User: The target is the PTS system lactose-specific EIIA component from Staphylococcus aureus.

Target sequence: MNREEVQLLGFEIVAFAGDARSKFLEALTAAQAGDFAKADALIEEGNNCIAEAHRAQTSLLAKEAQGDDIAYSVTMMHGQDHLMTTILLKDLMKHLLEFYKRG

Starting minibinder: SFSFKELFRQIKRYVENEKDPEKAKEALDLAIFIVVNEEYPEIVLSALKKLEALVDDEEFKEFLRAAQ

Backbone model:
């Protein structure tokens, strides 16, 4: 994959991971207001966005495993950071919602 | 605010169809600059205007105007 192809793939990851993060943060706002049905729907939307970002990451890992020469891209590295931090937020969502439900 | 997913869809379509490689690269660089600087609204707005002026695709221009 050349640099432009890797950059575009990195952009895809940033875009979908960013959208997922936005959905998760909005879900926390809904949960704080007591609207847990809205919070659950937003989490599902965020999970769908993570699935898209993860598919793009998996396609890159598959090409590397096949021995393809992958061009270096700072945009791709940035995409990986966004995806990992958003997955952490996803893993925390159930615990954060539990706190709001106790209140 | 505007969807980064829609920006990605628009830039991917534009880059795939643009025959001038320098113009395609410049457009992609601006789109990346926008998402990297999302925390700075004045920078994002300036970059959205530059990208709108650069691209000659009317659907993409409409998206960029709406994002401003």
């Amino acid at each position: 994959m050349n640099r432009e192809e890797v950059q575009l793939l990195g952009f895809e990851i940033v875009a979908f991971a960013g959208d997922a993060r936005s959905k998760f943060l909005e879900a926390l706002t809904a949960a704080q207001a007591g609207d847990f049905a809205k919070a659950d729907a937003l989490i599902e939307e965020g999970n769908n966005c993570i699935a898209e970002a993860h598919r793009a990451q998996t396609s890159l890992l598959a090409k590397e495993a096949q021995g393809d020469d992958i061009a270096y891209s700072v945009t791709m590295m940035h995409g990986q950071d966004h995806l990992m931090t958003t997955i952490l937020l996803k893993d925390l969502m159930k615990h954060l919602l539990e706190f709001y439900k106790r209140g | 605010s505007f969807s980064f997913k829609e920006l990605f869809r628009q830039i991917k379509r534009y880059v795939e169809n643009e025959k001038d490689p320098e113009k395609a690269k410049e457009a992609l660089d601006l789109a990346i600059f926008i998402v990297v600087n999302e925390e700075y609204p004045e920078i994002v707005l300036s970059a959205l205007k530059k990208l709108e002026a650069l691209v000659d695709d009317e659907e993409f221009k409409e998206f960029l105007r709406a994002a401003q």

Expert: All structures and outcomes here are computed predictions, assessed at the binding interface, rather than measurements.

User: Is the binder's Ser3His mutant going to bind the target worse?

Expert: No, it is predicted to bind about equally. Neither version is placed reliably on the target, so there are no contacts to compare at this loop position. The starting design remains the parent sequence.

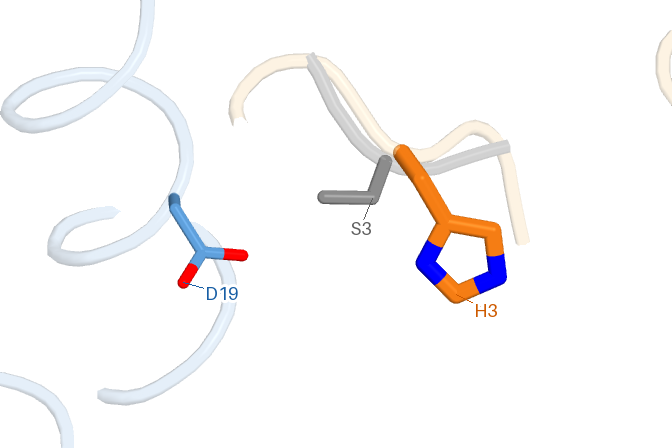
Ser3His with target Asp19, showing the old side chain in gray, the new one in orange and the target in blue. Here and below, any dashes link polar atoms that lie close in one sampled model; the text follows the consensus of the predictions, so the two can differ.

User: I'm curious whether Phe4Tyr leaves the target bound more firmly than the parent sequence does.

Expert: No, about as firmly, by prediction. Adding a hydroxyl to this ring in helix 1 leaves the binder's placement uncertain, and the change is dropped.

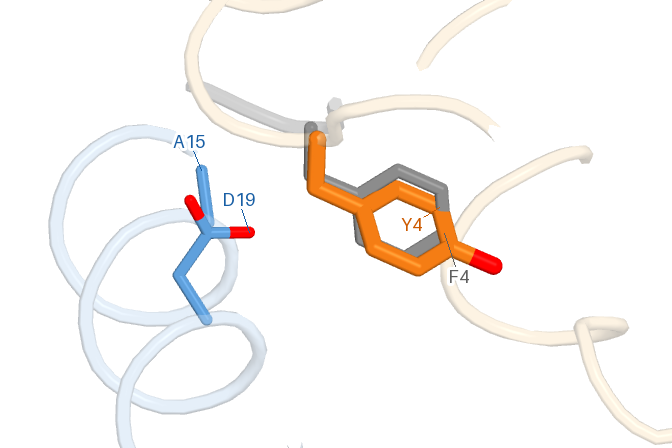
Phe4Tyr with target Ala15 and Asp19.

User: Is the Phe4Gln mutant a poorer binder than the parent sequence?

Expert: No, it is predicted to be slightly better. The binder now has a defined position, with its Gln4 resting against target Ala15 and making a backbone hydrogen bond to target Asp19. A flexible polar side chain may suit this spot beside an acid better than either aromatic ring. This becomes the parent sequence.

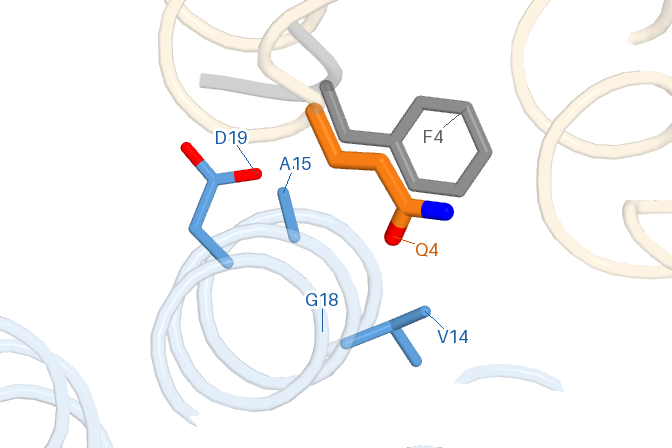
Phe4Gln with target Val14, Ala15, Gly18 and Asp19.

User: Would Ile32Phe hurt the binder's grip on the target?

Expert: No, predicted binding holds steady. Ile32, in the binder's helix 2, lies against target Gln7, Phe11 and Thr75. With phenylalanine the docking becomes uncertain, so contacts cannot explain the tie. Isoleucine stays.

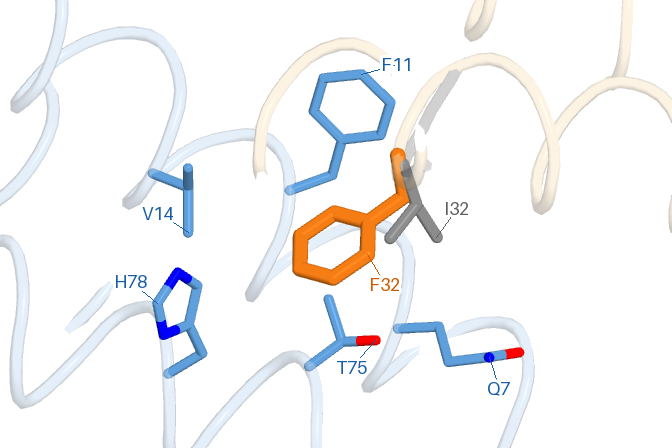
Ile32Phe with target Gln7, Phe11, Val14, Thr75 and His78.

User: Is Lys12Phe going to bind the target worse?

Expert: Yes, the prediction is worse. Lys12, in the binder's helix 1, leans on target Leu8, whereas the mutant has no dependable placement. A rigid ring may fit less easily than lysine's flexible chain, which is retained.

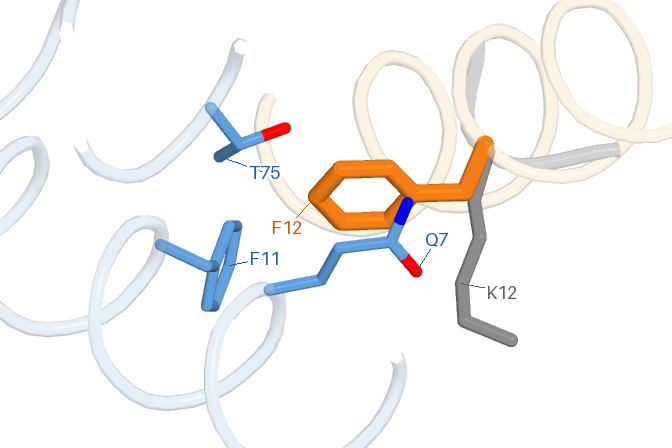
Lys12Phe with target Gln7, Phe11 and Thr75, the old binder overlaid on the new pose.

User: Do Lys25His and Glu38Ala together leave the target bound more firmly?

Expert: No, just about as firmly in the model. In helix 2, binder Lys25 only grazes target Glu4, while histidine packs against it and forms a hydrogen bond. Meanwhile, alanine removes the salt bridge from the binder's loop residue Glu38 to target Arg21. The gain and loss may cancel, and neither change is kept.

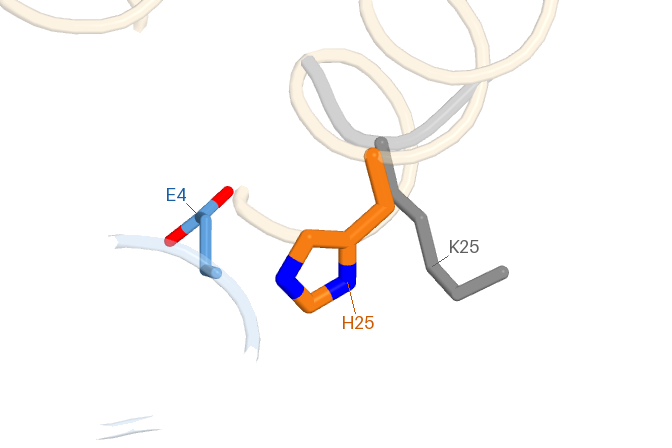
Lys25His with target Glu4.

User: Is the Asp29His mutant a poorer binder?

Expert: No, it is predicted to be equivalent. Asp29, in the binder's helix 2, hardly reaches target Gln7, and the mutant's position is too uncertain to assign contacts. The parent sequence stands.

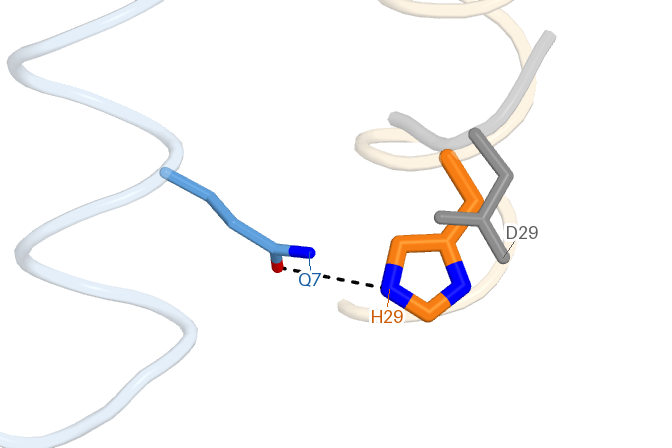
Asp29His with target Gln7.

User: Would Ile11Thr with Lys25Arg hurt the binder's grip?

Expert: No, the pair is predicted to improve it greatly. Binder Thr11, in helix 1, sits against target Phe11 as isoleucine does. Binder Arg25 turns lysine's glancing contact with target Glu4 into packing and a salt bridge. Arginine's long reach and broad charged tip suit a carboxylate, which makes a plausible explanation, but neither change is tested alone. Both enter the parent sequence.

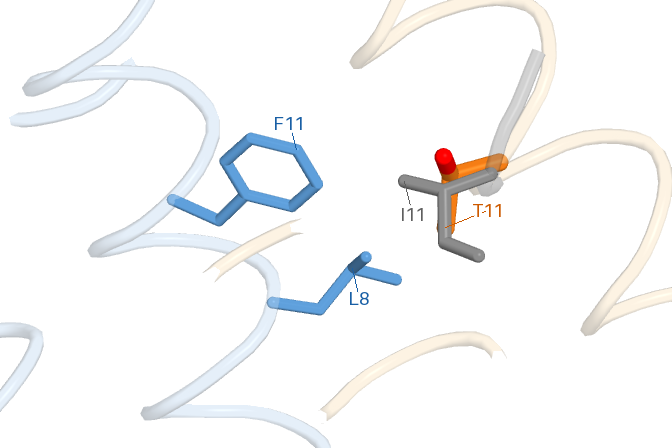
Ile11Thr with target Leu8 and Phe11.

User: Is a mutant with Gln4Gly and Ile32Trp going to bind worse?

Expert: Yes, it is expected to bind worse. Binder Gly4 keeps the backbone hydrogen bond to target Asp19 but loses the packing on Ala15. Binder Trp32 still meets target Phe11 and Thr75, trading Gln7 for Val14 and His78. Glycine may loosen the helix, or tryptophan may be too bulky. Neither is carried forward.

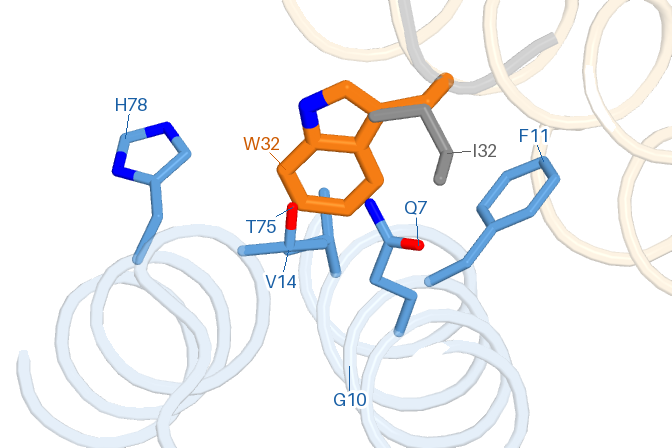
Ile32Trp with target Gln7, Gly10, Phe11, Val14, Thr75 and His78.

User: I'm curious whether Ser3His plus Ala31Tyr holds the target more firmly.

Expert: No, far less firmly, by prediction. In the parent sequence, Ser3 now hydrogen-bonds to target Asp19, and Ala31 in helix 2 touches target Phe11. The mutant has no reliable docking. Tyrosine could crowd the target's ring, though losing serine may also matter. Both changes are discarded.

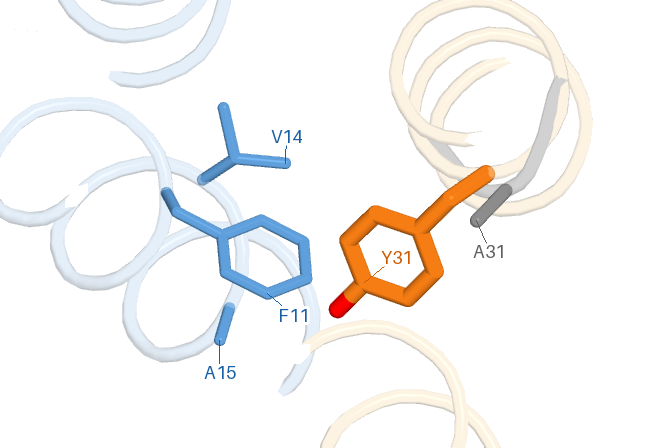
Ala31Tyr with target Phe11, Val14 and Ala15, the old binder overlaid on the new pose.

User: Is Ala31Thr alone a poorer binder than the parent sequence?

Expert: Yes, it is predicted to be much poorer. Replacing the alanine that lies against target Phe11 leaves the binder without a clear placement. This suggests too little room for even a modest branched side chain, so alanine stays.

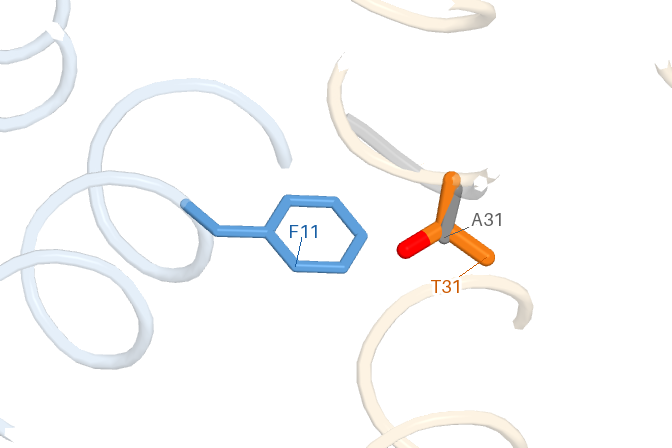
Ala31Thr with target Phe11.

User: Would Lys5Tyr with Glu38Ser hurt the grip?

Expert: Yes, predicted binding weakens. Binder Lys5, in helix 1, packs against target Phe16, Asp19 and Cys49; tyrosine retains only the Phe16 contact and the backbone hydrogen bond to Asp19. Binder Ser38 gives up glutamate's faint touch on target His82. Other contacts shift both ways: binder Glu39 gains a salt bridge to target Arg21, for example, while binder Phe8 and Lys12 lose packing on target Phe16 and Leu8, respectively. No single cause stands out, and the parent sequence is unchanged.

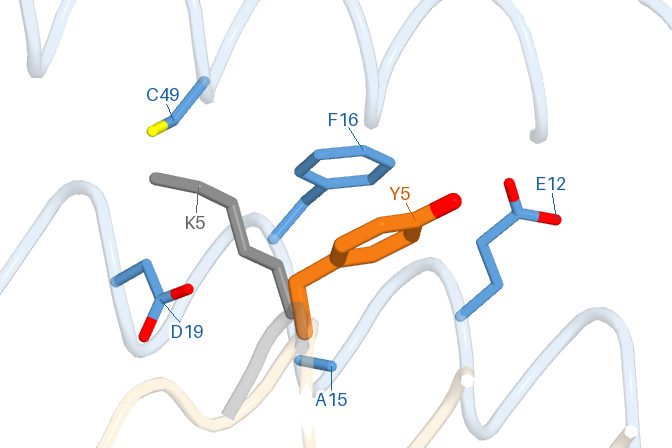
Lys5Tyr with target Glu12, Ala15, Phe16, Asp19 and Cys49.

User: Is Phe8Tyr going to bind the target worse?

Expert: No, about equally in the model. From the binder's helix 1, either ring nestles among target Leu8, Phe11, Glu12 and Phe16. Tyrosine adds a hydrogen bond to target Glu12, and binder Asp29 gains one to target Gln7. These may merely replace bonds to water. Phenylalanine is kept.

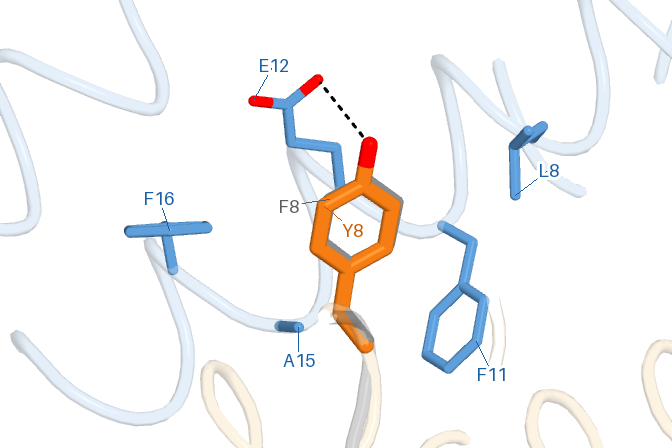
Phe8Tyr with target Leu8, Phe11, Glu12, Ala15 and Phe16.

User: Does Phe8Asn leave the target bound more firmly?

Expert: No, the predicted hold is far weaker. Asparagine reaches target Phe11, Glu12 and Ala15 but loses Leu8 and Phe16. Binder Lys12 also leaves target Leu8 for a salt bridge with target Glu12. A small polar amide probably cannot replace a ring on this largely hydrophobic patch, and the change is dropped.

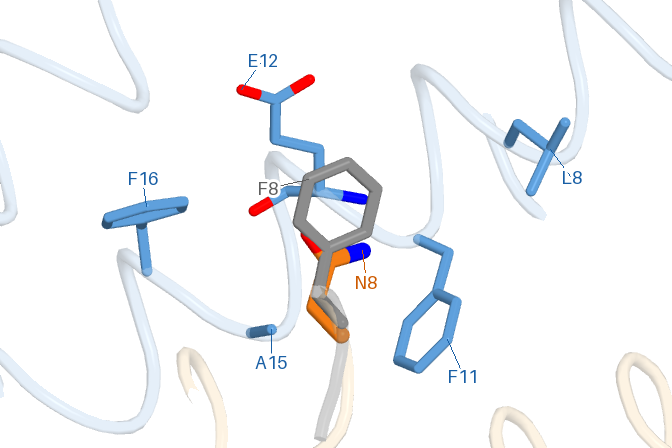
Phe8Asn with target Leu8, Phe11, Glu12, Ala15 and Phe16.

User: Is the Arg9Met mutant a poorer binder?

Expert: No, it is computed to be equivalent. Arg9, in the binder's helix 1, just brushes target Phe16, and methionine makes no lasting contact, so the position seems peripheral. Arginine stays.

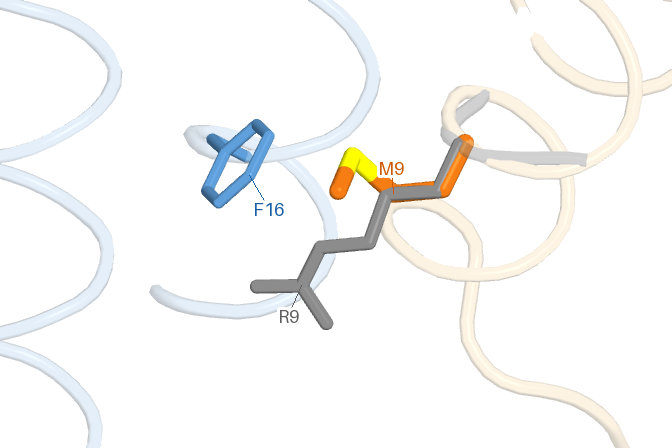
Arg9Met with target Phe16.

User: Would Ala31Gly hurt the binder's grip?

Expert: No, it is predicted to improve it. Glycine only skims target Phe11, where alanine presses against it, and binder Val36 gains contact with target His78. Glycine usually costs helix stability, but removing the methyl may let helix 2 settle closer, consistent with the setbacks in the threonine and tyrosine mutants. Gly31 joins the parent sequence.

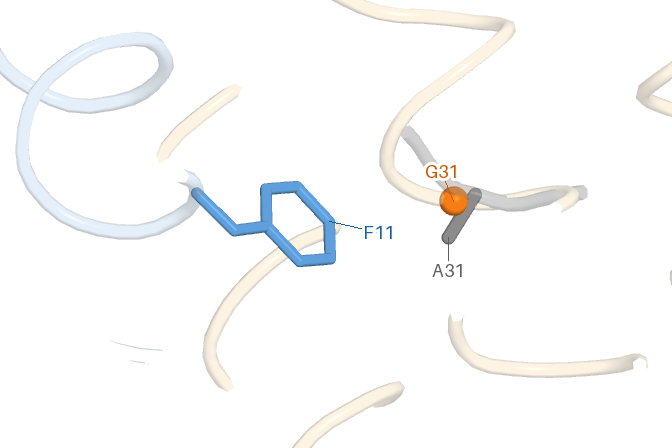
Ala31Gly with target Phe11.

User: Is a mutant with Lys5Glu and Leu28Phe going to bind worse?

Expert: Yes, the prediction is far worse. Binder Glu5 keeps the contact with target Phe16 and the backbone hydrogen bond, but puts a negative charge near target Asp19. In helix 2, binder Leu28 meets target Glu4 and Phe11, whereas phenylalanine meets target Gln7 and Leu8. Charge repulsion and altered packing could both contribute. Neither change is kept.

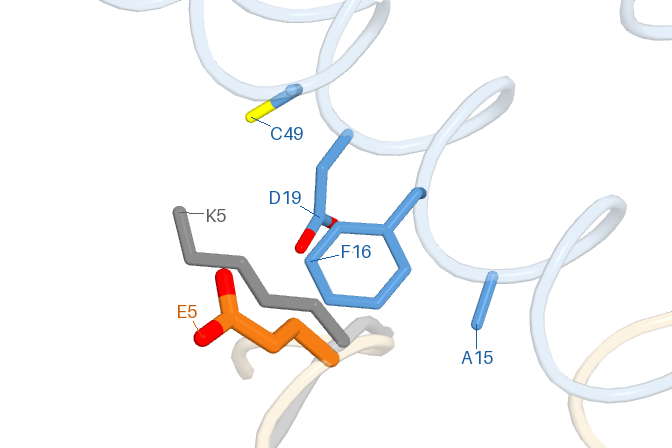
Lys5Glu with target Ala15, Phe16, Asp19 and Cys49.

User: I'm curious whether Lys5Ala with Gln10Leu leaves the target bound more firmly.

Expert: Yes, more firmly, by prediction. Binder Ala5 still touches target Phe16 and makes the backbone hydrogen bond to target Asp19, so lysine's additional packing appears dispensable. Binder position 10 has no persistent target contact before or after. Both new residues favor helices and might steady helix 1, but the contacts do not explain the gain. Both are carried forward.

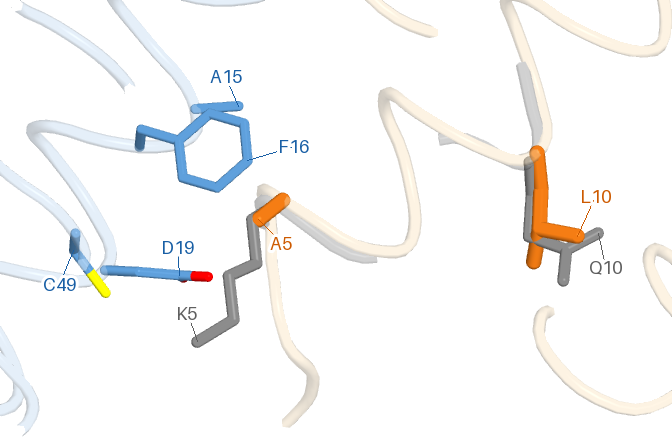
Lys5Ala and Gln10Leu with target Ala15, Phe16, Asp19 and Cys49.

User: Is Val15Ile a poorer binder than the parent sequence?

Expert: No, it is predicted to be slightly better. Val15, in the binder's helix 1, has no consistent target contact, while the longer isoleucine just reaches target Leu8. That may extend the hydrophobic surface, although binder Leu28 loses contact with target Phe11, so the explanation is tentative. The change is kept.

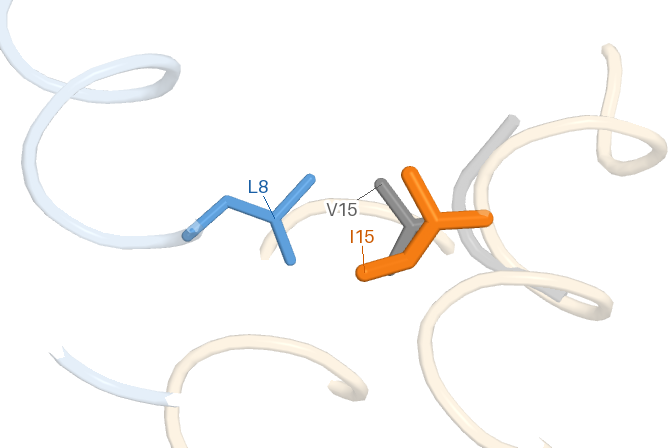
Val15Ile with target Leu8.

User: Which design is best overall?

Expert: The one combining Phe4Gln, Lys5Ala, Gln10Leu, Ile11Thr, Val15Ile, Lys25Arg and Ala31Gly. It is predicted to bind far better than the start, with a confidently modelled interface.

Final sequence: SFSQAELFRLTKRYIENEKDPEKAREALDLGIFIVVNEEYPEIVLSALKKLEALVDDEEFKEFLRAAQ

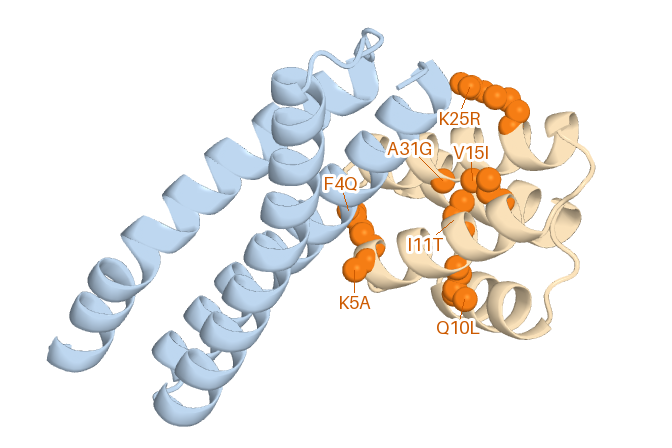
The whole final complex, with the target pale blue, the binder pale orange and side chains that differ from the start as orange spheres.

User: What does this target want from a binder?

Expert: The predictions favor close, mostly hydrophobic packing around target Phe11 and Leu8. Binder Phe8, Thr11, Ile32 and Val35 surround the former, while binder Phe8, Lys12 and Leu28 cover the latter. Binder Ile32, Val35 and Val36 extend the interface to target Thr75, Val14 and His78, respectively. The clearest preferences in the binder are an aromatic ring at position 8 and minimal bulk at 31, where glycine does best.

Two target acids anchor the edges. Target Asp19 takes hydrogen bonds from binder Ser3 and the backbone at binder positions 4 and 5, where the favored design has glutamine and alanine. Target Glu4 pairs with binder Arg25, which also hydrogen-bonds to target Gln7. Support for binder Ala5, Leu10, Thr11 and Arg25 comes only from paired changes.

In the binder, the predictions argue against a small polar residue at 8, anything larger than alanine at 31, and phenylalanine at 12. Less certainly, they disfavor an acid at 5, beside target Asp19. Extra hydrogen bonds or bigger side chains do not reliably improve predicted binding, and leaving room for target Phe11 appears to matter alongside covering it.